Scientist: The target is a bacterial DUF2947 domain-containing protein: MSHTYIPLDTYRRKWIFNHKDLPVSDEDKTCILPLTDKSAMLVWNQWISNKSSRAEQFTKGDWAAKADAWTQTDHWQSAWDSEDNSLPEMLAEFIQWPEDTPVFFCYEKYQVIETRWDVFVRNWKCFLFFDDGPILISPKQKQAVMFEQNGQYKLGVRG

The starting minibinder is: MKFRIEILEAFLEALREVEKELEKFESDPDPSEDARFRLIELVEDVLKAARRFLNRTDPGSDDGRYIREKAKEIIRRLESILEILRSQ

The two are predicted to dock like this:
């Protein structure tokens, strides 16, 4: 039997969810599910890239490398820096997923967290302590978000 | 700003976790290479996040300069730990 998840308390990046001024409820933590290396690779290969291991490596043939995959751009860093914990408004308007929609937050090929859309919405600032190209997608929805280290994000449709 | 100063505390908490894990590692009389390698990965990961936070903090304001000074202190402590671990 293959293991899909590792316990959050053993995850290398667990500390991003343990800060008192960005509190994550115990209930939400039960829904933050880091994947095993093998499962992360399978998700990445299926939904993000079968050629590249990180966003800066995206190349010809990767859907995320196509300019027309991404239709809107706005700033995430200014919202992250503010005392308001809401998602950036354009992002919240673009993605109207049901609250229990499964999402993959993909830092890179071997670093993927599965959660629910509503858990990401409540806790998005925690996920963005690492900002070098993570991509949010859902296996049940067409939209995608890519966060960039220049403080911007882009919105589009996965290929 | 007040929120950005509070985020420094998240990095201090991460540093404390690193220091706690280092104490566990150093108290083991025969630590495995896997234990050392995992601890190196933890330290490198926290360093990555701290360096990104430093880089995106504006040095042109009093609050930004304070935040950068404290972030640099955290980074130096993490770099020192990493040097110890890599010298094994």

Every structure and binding effect here, however plausible, is computed rather than measured.

The first round makes A49W and R52A in the binder's second helix. Ala49 rests against the target's Trp15 and Phe130, while Arg52 forms salt bridges with its Asp131 and Asp132. In what direction, if any, would these mutations move binding?

Colleague: Sharply downward, the predictions say, with no reliable bound arrangement left. Tryptophan may be too bulky for that spot, and alanine cannot pair with the aspartates. Either could be responsible.

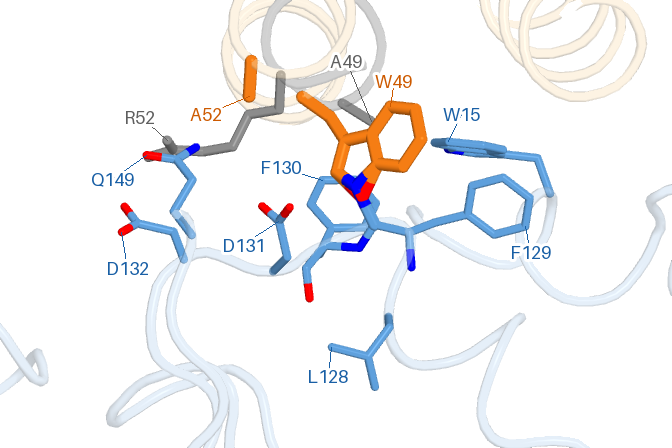
A49W and R52A near the target's Trp15, Phe130, Asp131 and Asp132, with old side chains gray, new ones orange and target residues blue. Here and below, any dashes link polar atoms that lie close in one sampled model; the text goes by what most predictions agree on, which may be fewer bonds.

Scientist: Next come K2E and K48A. Binder Lys2, in the first helix, grazes the target's Glu83. Lys48, in the second, pairs with its Asp132 and lies against Phe130, near the like-charged Arg13. Would you expect these to loosen the hold?

Colleague: Yes, the predicted hold loosens greatly. Neither new residue keeps a stable contact. Losing the Asp132 salt bridge may matter, as may bringing a negative charge toward Glu83.

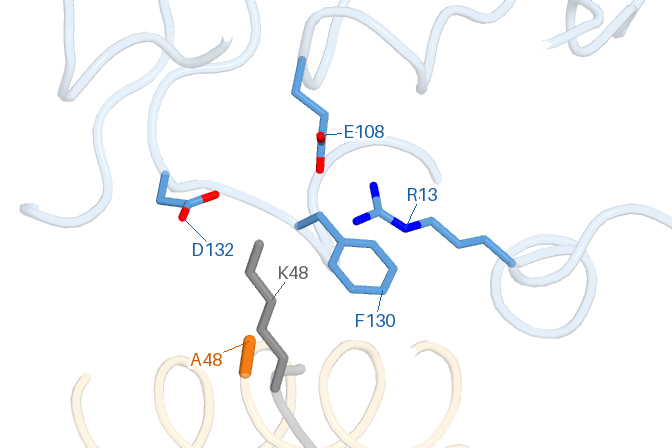
K48A beside the target's Arg13, Phe130 and Asp132.

Scientist: Can I order E17D with K48M without worrying about losing binding? Glu17, in the first helix, pairs with the target's Lys14, and Lys48 with its Asp132.

Colleague: No, binding is predicted to drop. Asp17 makes no lasting contact, and Met48 lies against Phe130 but has no charge for Asp132. Binder Glu9 also loses its salt bridge to target Lys20. The missing charge pairs could contribute, though I can't apportion the loss.

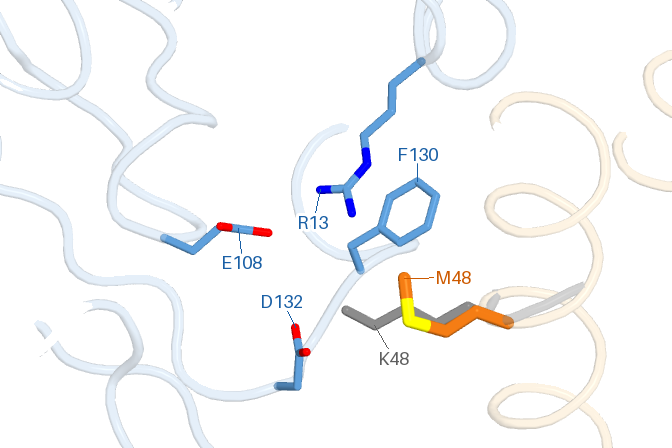
K48M with the target's Arg13, Phe130 and Asp132.

Scientist: Is E9M a gain or a loss, in your view? Glu9, in the first helix, pairs with the target's Lys20 but sits near its negative Asp21.

Colleague: Seemingly neither; the prediction is a wash. Met9 only brushes Asp21. Giving up an attraction and a repulsion together may cancel out, or this position may simply contribute little.

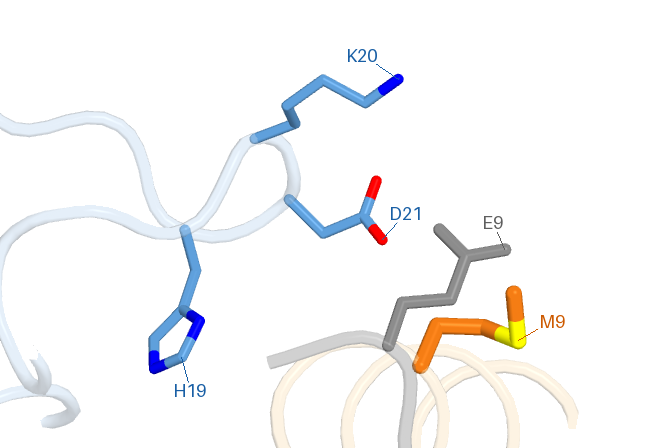
E9M near the target's His19, Lys20 and Asp21.

Scientist: Should K48R with R56E be considered a gain-of-binding variant? Lys48 pairs with the target's Asp132. Arg56, further along that helix, lies against its Trp76 and Gln77, makes a backbone hydrogen bond with Gln77 and pairs with Asp131.

Colleague: No, it loses a great deal of predicted binding. Arg48 keeps the Asp132 salt bridge but sits near the target's Arg13 and Arg54. Glu56 merely skims Gln77 and Gln149. I suspect the charge reversal near Asp131, although repulsion at 48 could contribute.

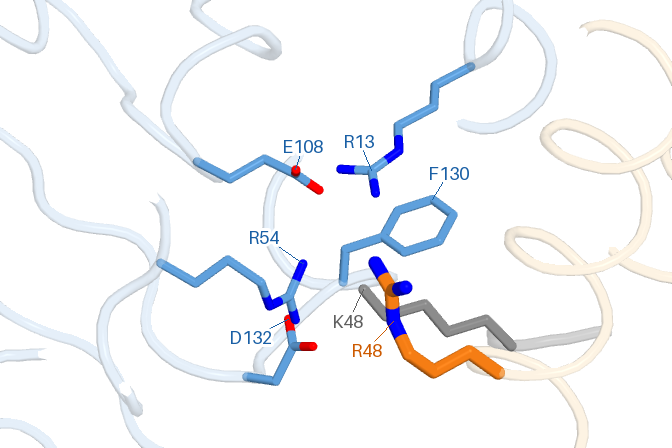
K48R among the target's Arg13, Arg54, Phe130 and Asp132.

Scientist: Which direction does binding move with A49S? Ala49 is the small residue against the target's Trp15 and Phe130.

Colleague: Nowhere; it stays about flat in the predictions. Ser49 keeps that packing and hydrogen-bonds to the target's Phe129 backbone, while binder Arg56 loses its hydrogen bond with Gln77. A compact side chain apparently fits even when polar. The starting sequence remains the best design so far.

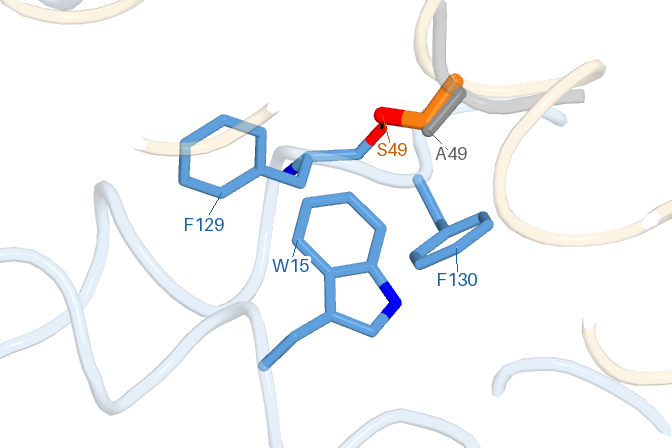
A49S against the target's Trp15, Phe129 and Phe130.

Scientist: Now E6Q and I7S, in the first helix. Glu6 has a backbone hydrogen bond with the target's His19 and lies against its Asp21. Ile7 nestles against its Leu22, Trp80 and Phe129. Where would these move binding, if anywhere?

Colleague: Far downward, by prediction, and the complex has no dependable placement. Serine's hydroxyl may be poorly accommodated in that hydrophobic patch, but this round cannot separate it from the glutamine.

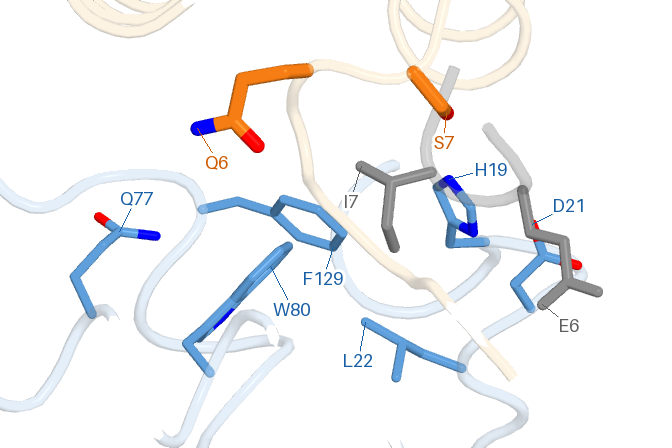
E6Q and I7S near the target's His19, Asp21, Leu22, Trp80 and Phe129.

Scientist: Would you expect R4N with E6N to loosen the hold? Arg4, early in the first helix, pairs with the target's Asp81, and Glu6 meets its His19 and Asp21.

Colleague: No, the modelled hold is essentially unchanged. Asn4 only grazes Trp80 and Asp81. Asn6 keeps the His19 bond and hydrogen-bonds to Asp21, where glutamate brought a like charge. That relief may offset the lost salt bridge.

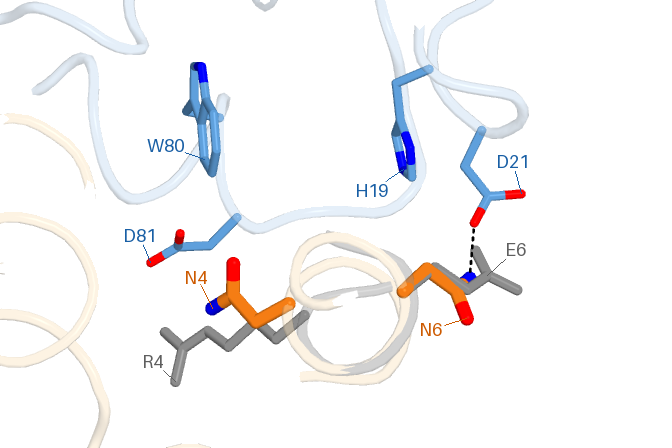
R4N and E6N with the target's His19, Asp21, Trp80 and Asp81.

Scientist: Can I order E17L without risking binding? Glu17 has that salt bridge to the target's Lys14.

Colleague: Yes, binding is predicted to improve, and this becomes the best design so far. Leu17 only lightly touches Lys14 and Trp15, so the contacts hardly explain it. Leucine favors helices and may suit the nonpolar parts of those side chains. Aspartate, tried earlier, offers neither advantage.

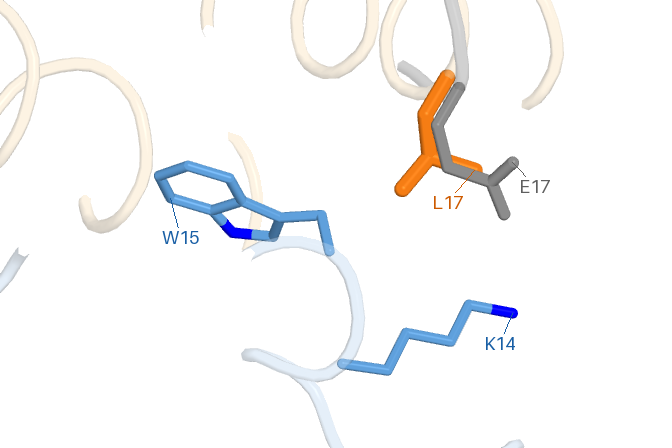
E17L beside the target's Lys14 and Trp15.

Scientist: With Leu17 carried forward, binder Glu9 just brushes the target's His19. Would you call E9R a gain or a loss?

Colleague: Seemingly neither, as computed. Arg9 pairs with the target's Asp21, but the binder's Glu6 loses its His19 bond and Ala10 its contact with Phe129. With methionine also neutral, position 9 looks tolerant. Glu9 stays.

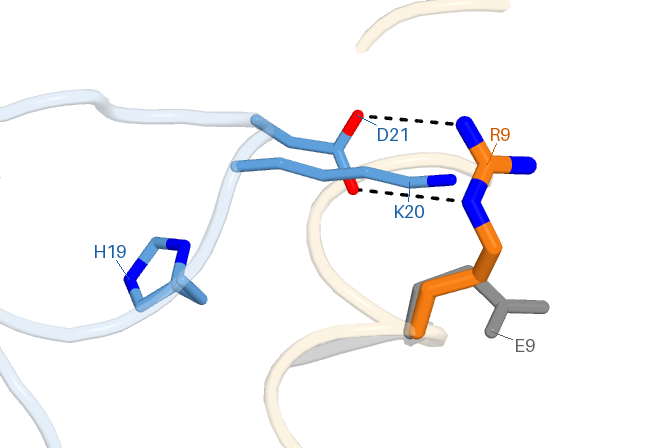
E9R near the target's His19, Lys20 and Asp21.

Scientist: Does F11M with E13Q count as a gain-of-binding variant? In the first helix, Phe11 sits against the target's Trp15 and Phe129, and Glu13 hydrogen-bonds to its His19.

Colleague: No, it loses predicted binding. Met11 reaches the same rings, but Gln13 only skims Asn18, His19 and Lys20. Flexible methionine may fit those aromatics less well than a flat ring does, or the lost hydrogen bond may be the cost.

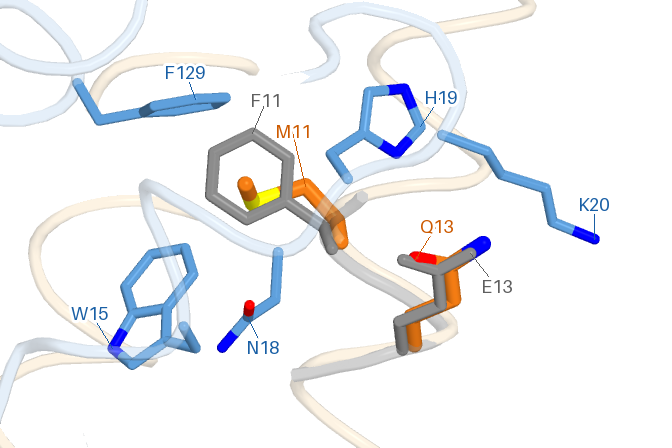
F11M and E13Q with the target's Trp15, Asn18, His19, Lys20 and Phe129.

Scientist: And F11N alone, replacing that same ring against the target's Trp15 and Phe129? Which way does binding move?

Colleague: Steeply downward in the predictions, with no convincing bound structure. Here a single mutation is responsible. Position 11 probably needs a sizeable hydrophobic side chain, which methionine partly supplies and small, polar asparagine does not.

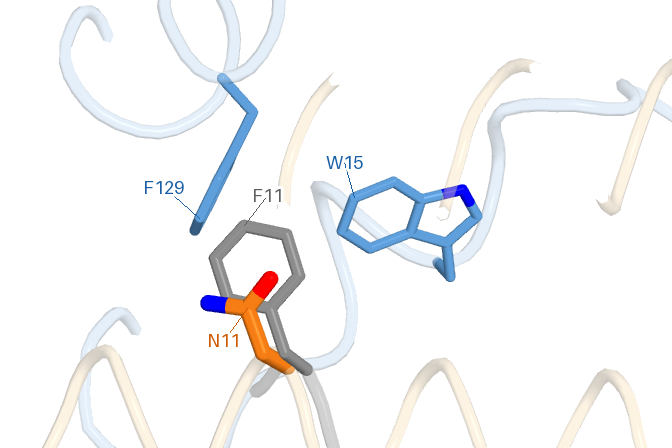
F11N beside the target's Trp15 and Phe129.

Scientist: Next are A10I and A49P. Ala10, in the first helix, touches the target's His19 and Phe129, and Ala49 its Trp15 and Phe130. In what direction would the pair move binding?

Colleague: Upward, as predicted, making this the best design so far. Ile10 spreads across His19, Asp21, Leu22 and Phe129, and makes a backbone hydrogen bond with His19. Pro49 rests on Phe129, and binder Arg56 switches from Asp131 to Asp81. Isoleucine may fill space that alanine left empty. Proline usually strains a helix, but it is compact, like the other residues tolerated at 49. Neither can take sole credit.

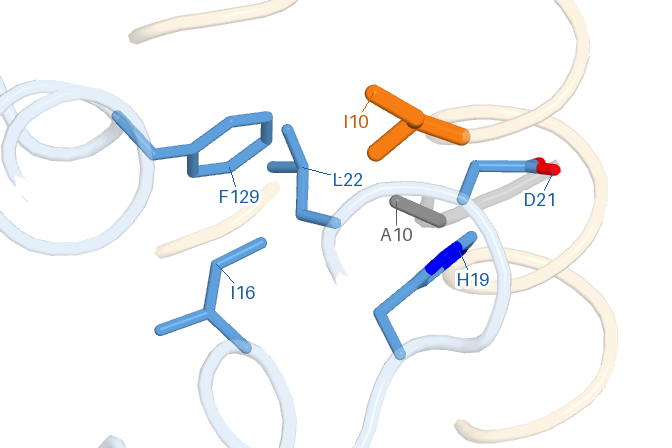
A10I among the target's His19, Asp21, Leu22 and Phe129.

Scientist: Building on that, would you expect I10F with D45E to loosen the hold? Ile10 occupies the patch you just described. Asp45, in the second helix, pairs with the target's Arg12 and Arg13 and touches Phe130.

Colleague: Yes, the computed hold loosens considerably. Phe10 retains most of isoleucine's partners but loses Asp21. Glu45 pairs only with Arg13, and binder Glu41 stops packing against Arg12. The longer acid may be misaligned between the arginines, or the ring too large for the patch.

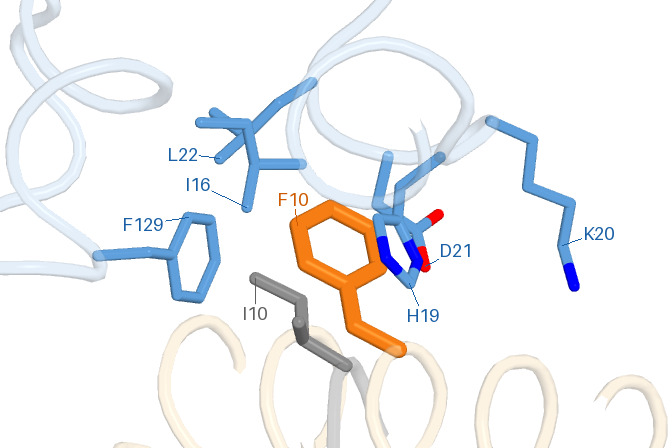
I10F with the target's His19, Asp21, Leu22 and Phe129.

Scientist: Could I order R4F with R56W without losing binding? Both binder arginines currently pair with the target's Asp81, and Arg56 also lies against its Gln77.

Colleague: No, binding is expected to fall a long way. Phe4 touches Asp81 and Trp56 touches Gln77, but the salt bridges are gone. Since losing Arg4 was tolerated alongside E6N, I lean toward position 56 needing its charge, though both bulky rings remain suspects.

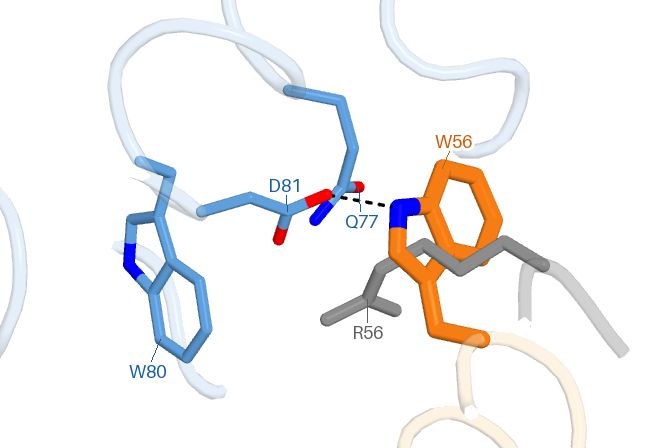
R56W near the target's Gln77, Trp80 and Asp81.

Scientist: How do you view I7A with R56K, as a gain or a loss? Ile7 now contacts the target's Trp80, and Arg56 its Gln77 and Asp81.

Colleague: Seemingly a gain in predicted binding, so both mutations enter the best design so far. Ala7 touches Trp80 and Phe129. Lys56 pairs with Asp131 and hydrogen-bonds to Gln77 and the Gln149 backbone. Binder Phe3 gains contact with Phe129 and a backbone hydrogen bond with Asp81. Alanine, small like serine but nonpolar, may let the helix settle closer, while lysine keeps the charge that glutamate and tryptophan lacked. Their separate contributions are unknown.

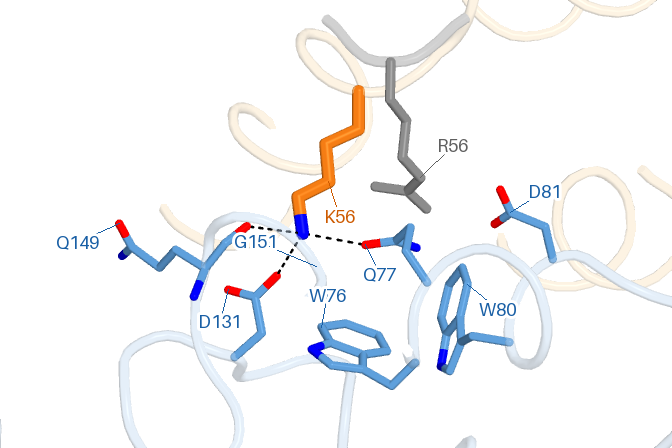
R56K with the target's Gln77, Asp81, Asp131 and Gln149.

Scientist: Should D45F with F53W be considered a gain-of-binding variant? Asp45 pairs with the target's Arg12 and Arg13, and Phe53, also in the second helix, rests on its Trp80.

Colleague: No, predicted binding suffers badly, and no trustworthy complex emerges. Phenylalanine cannot balance the arginines' charge, and tryptophan may crowd Trp80. Either could disrupt the fit.

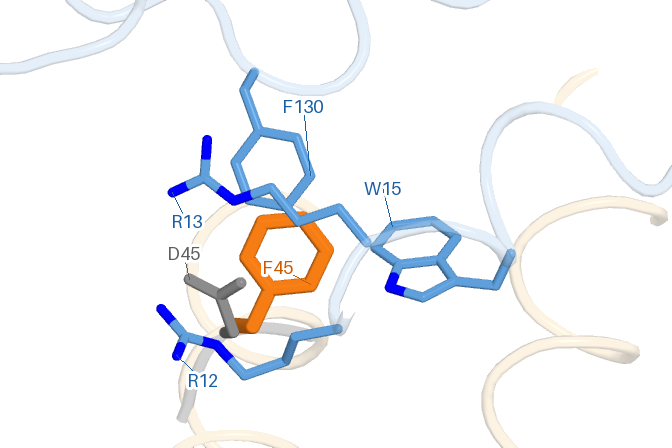
D45F, laid onto the earlier design's pose, near the target's Arg12, Arg13, Trp15 and Phe130.

Scientist: Which design comes out best overall?

Colleague: The one carrying I7A, A10I, E17L, A49P and R56K. Its interface is confidently modelled, and its predicted binding is far better than the start's: MKFRIEALEIFLEALRLVEKELEKFESDPDPSEDARFRLIELVEDVLKPARRFLNKTDPGSDDGRYIREKAKEIIRRLESILEILRSQ

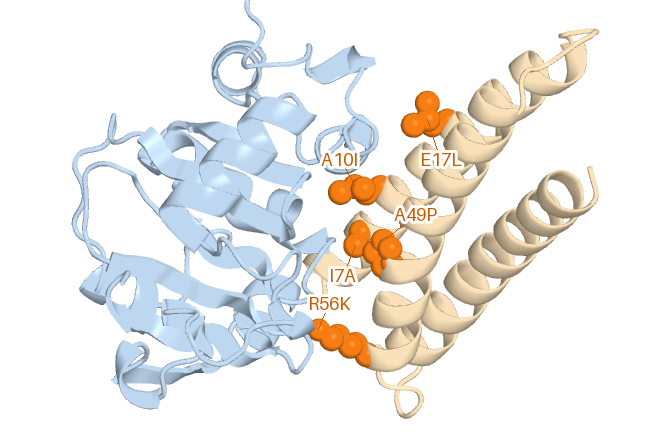
The final complex, with the target pale blue, the binder pale orange and side chains that differ from the start as orange spheres.

Scientist: So what does this target want from a binder?

Colleague: The predictions favor a hydrophobic center covering the target's Trp15, Trp80, Phe129 and Phe130. On the binder, that means rings at Phe3, Phe11 and Phe53, a medium branched side chain at Ile10, and compact residues at Ala7, Ala14 and Pro49, with Val46 and Leu17 also meeting Trp15.

Around that center, they favor complementary charges: binder Glu41 toward the target's Arg12, Asp45 toward Arg12 and Arg13, Lys48 toward Asp132, and Lys56 toward Asp131 and Gln77. Position 9 appears flexible.

They argue against a small polar residue at 11. More tentatively, because these mutations came in pairs, avoid serine at 7, larger rings at 10, 49 or 53, replacing Asp45 or Lys48, and removing the positive charge at 56.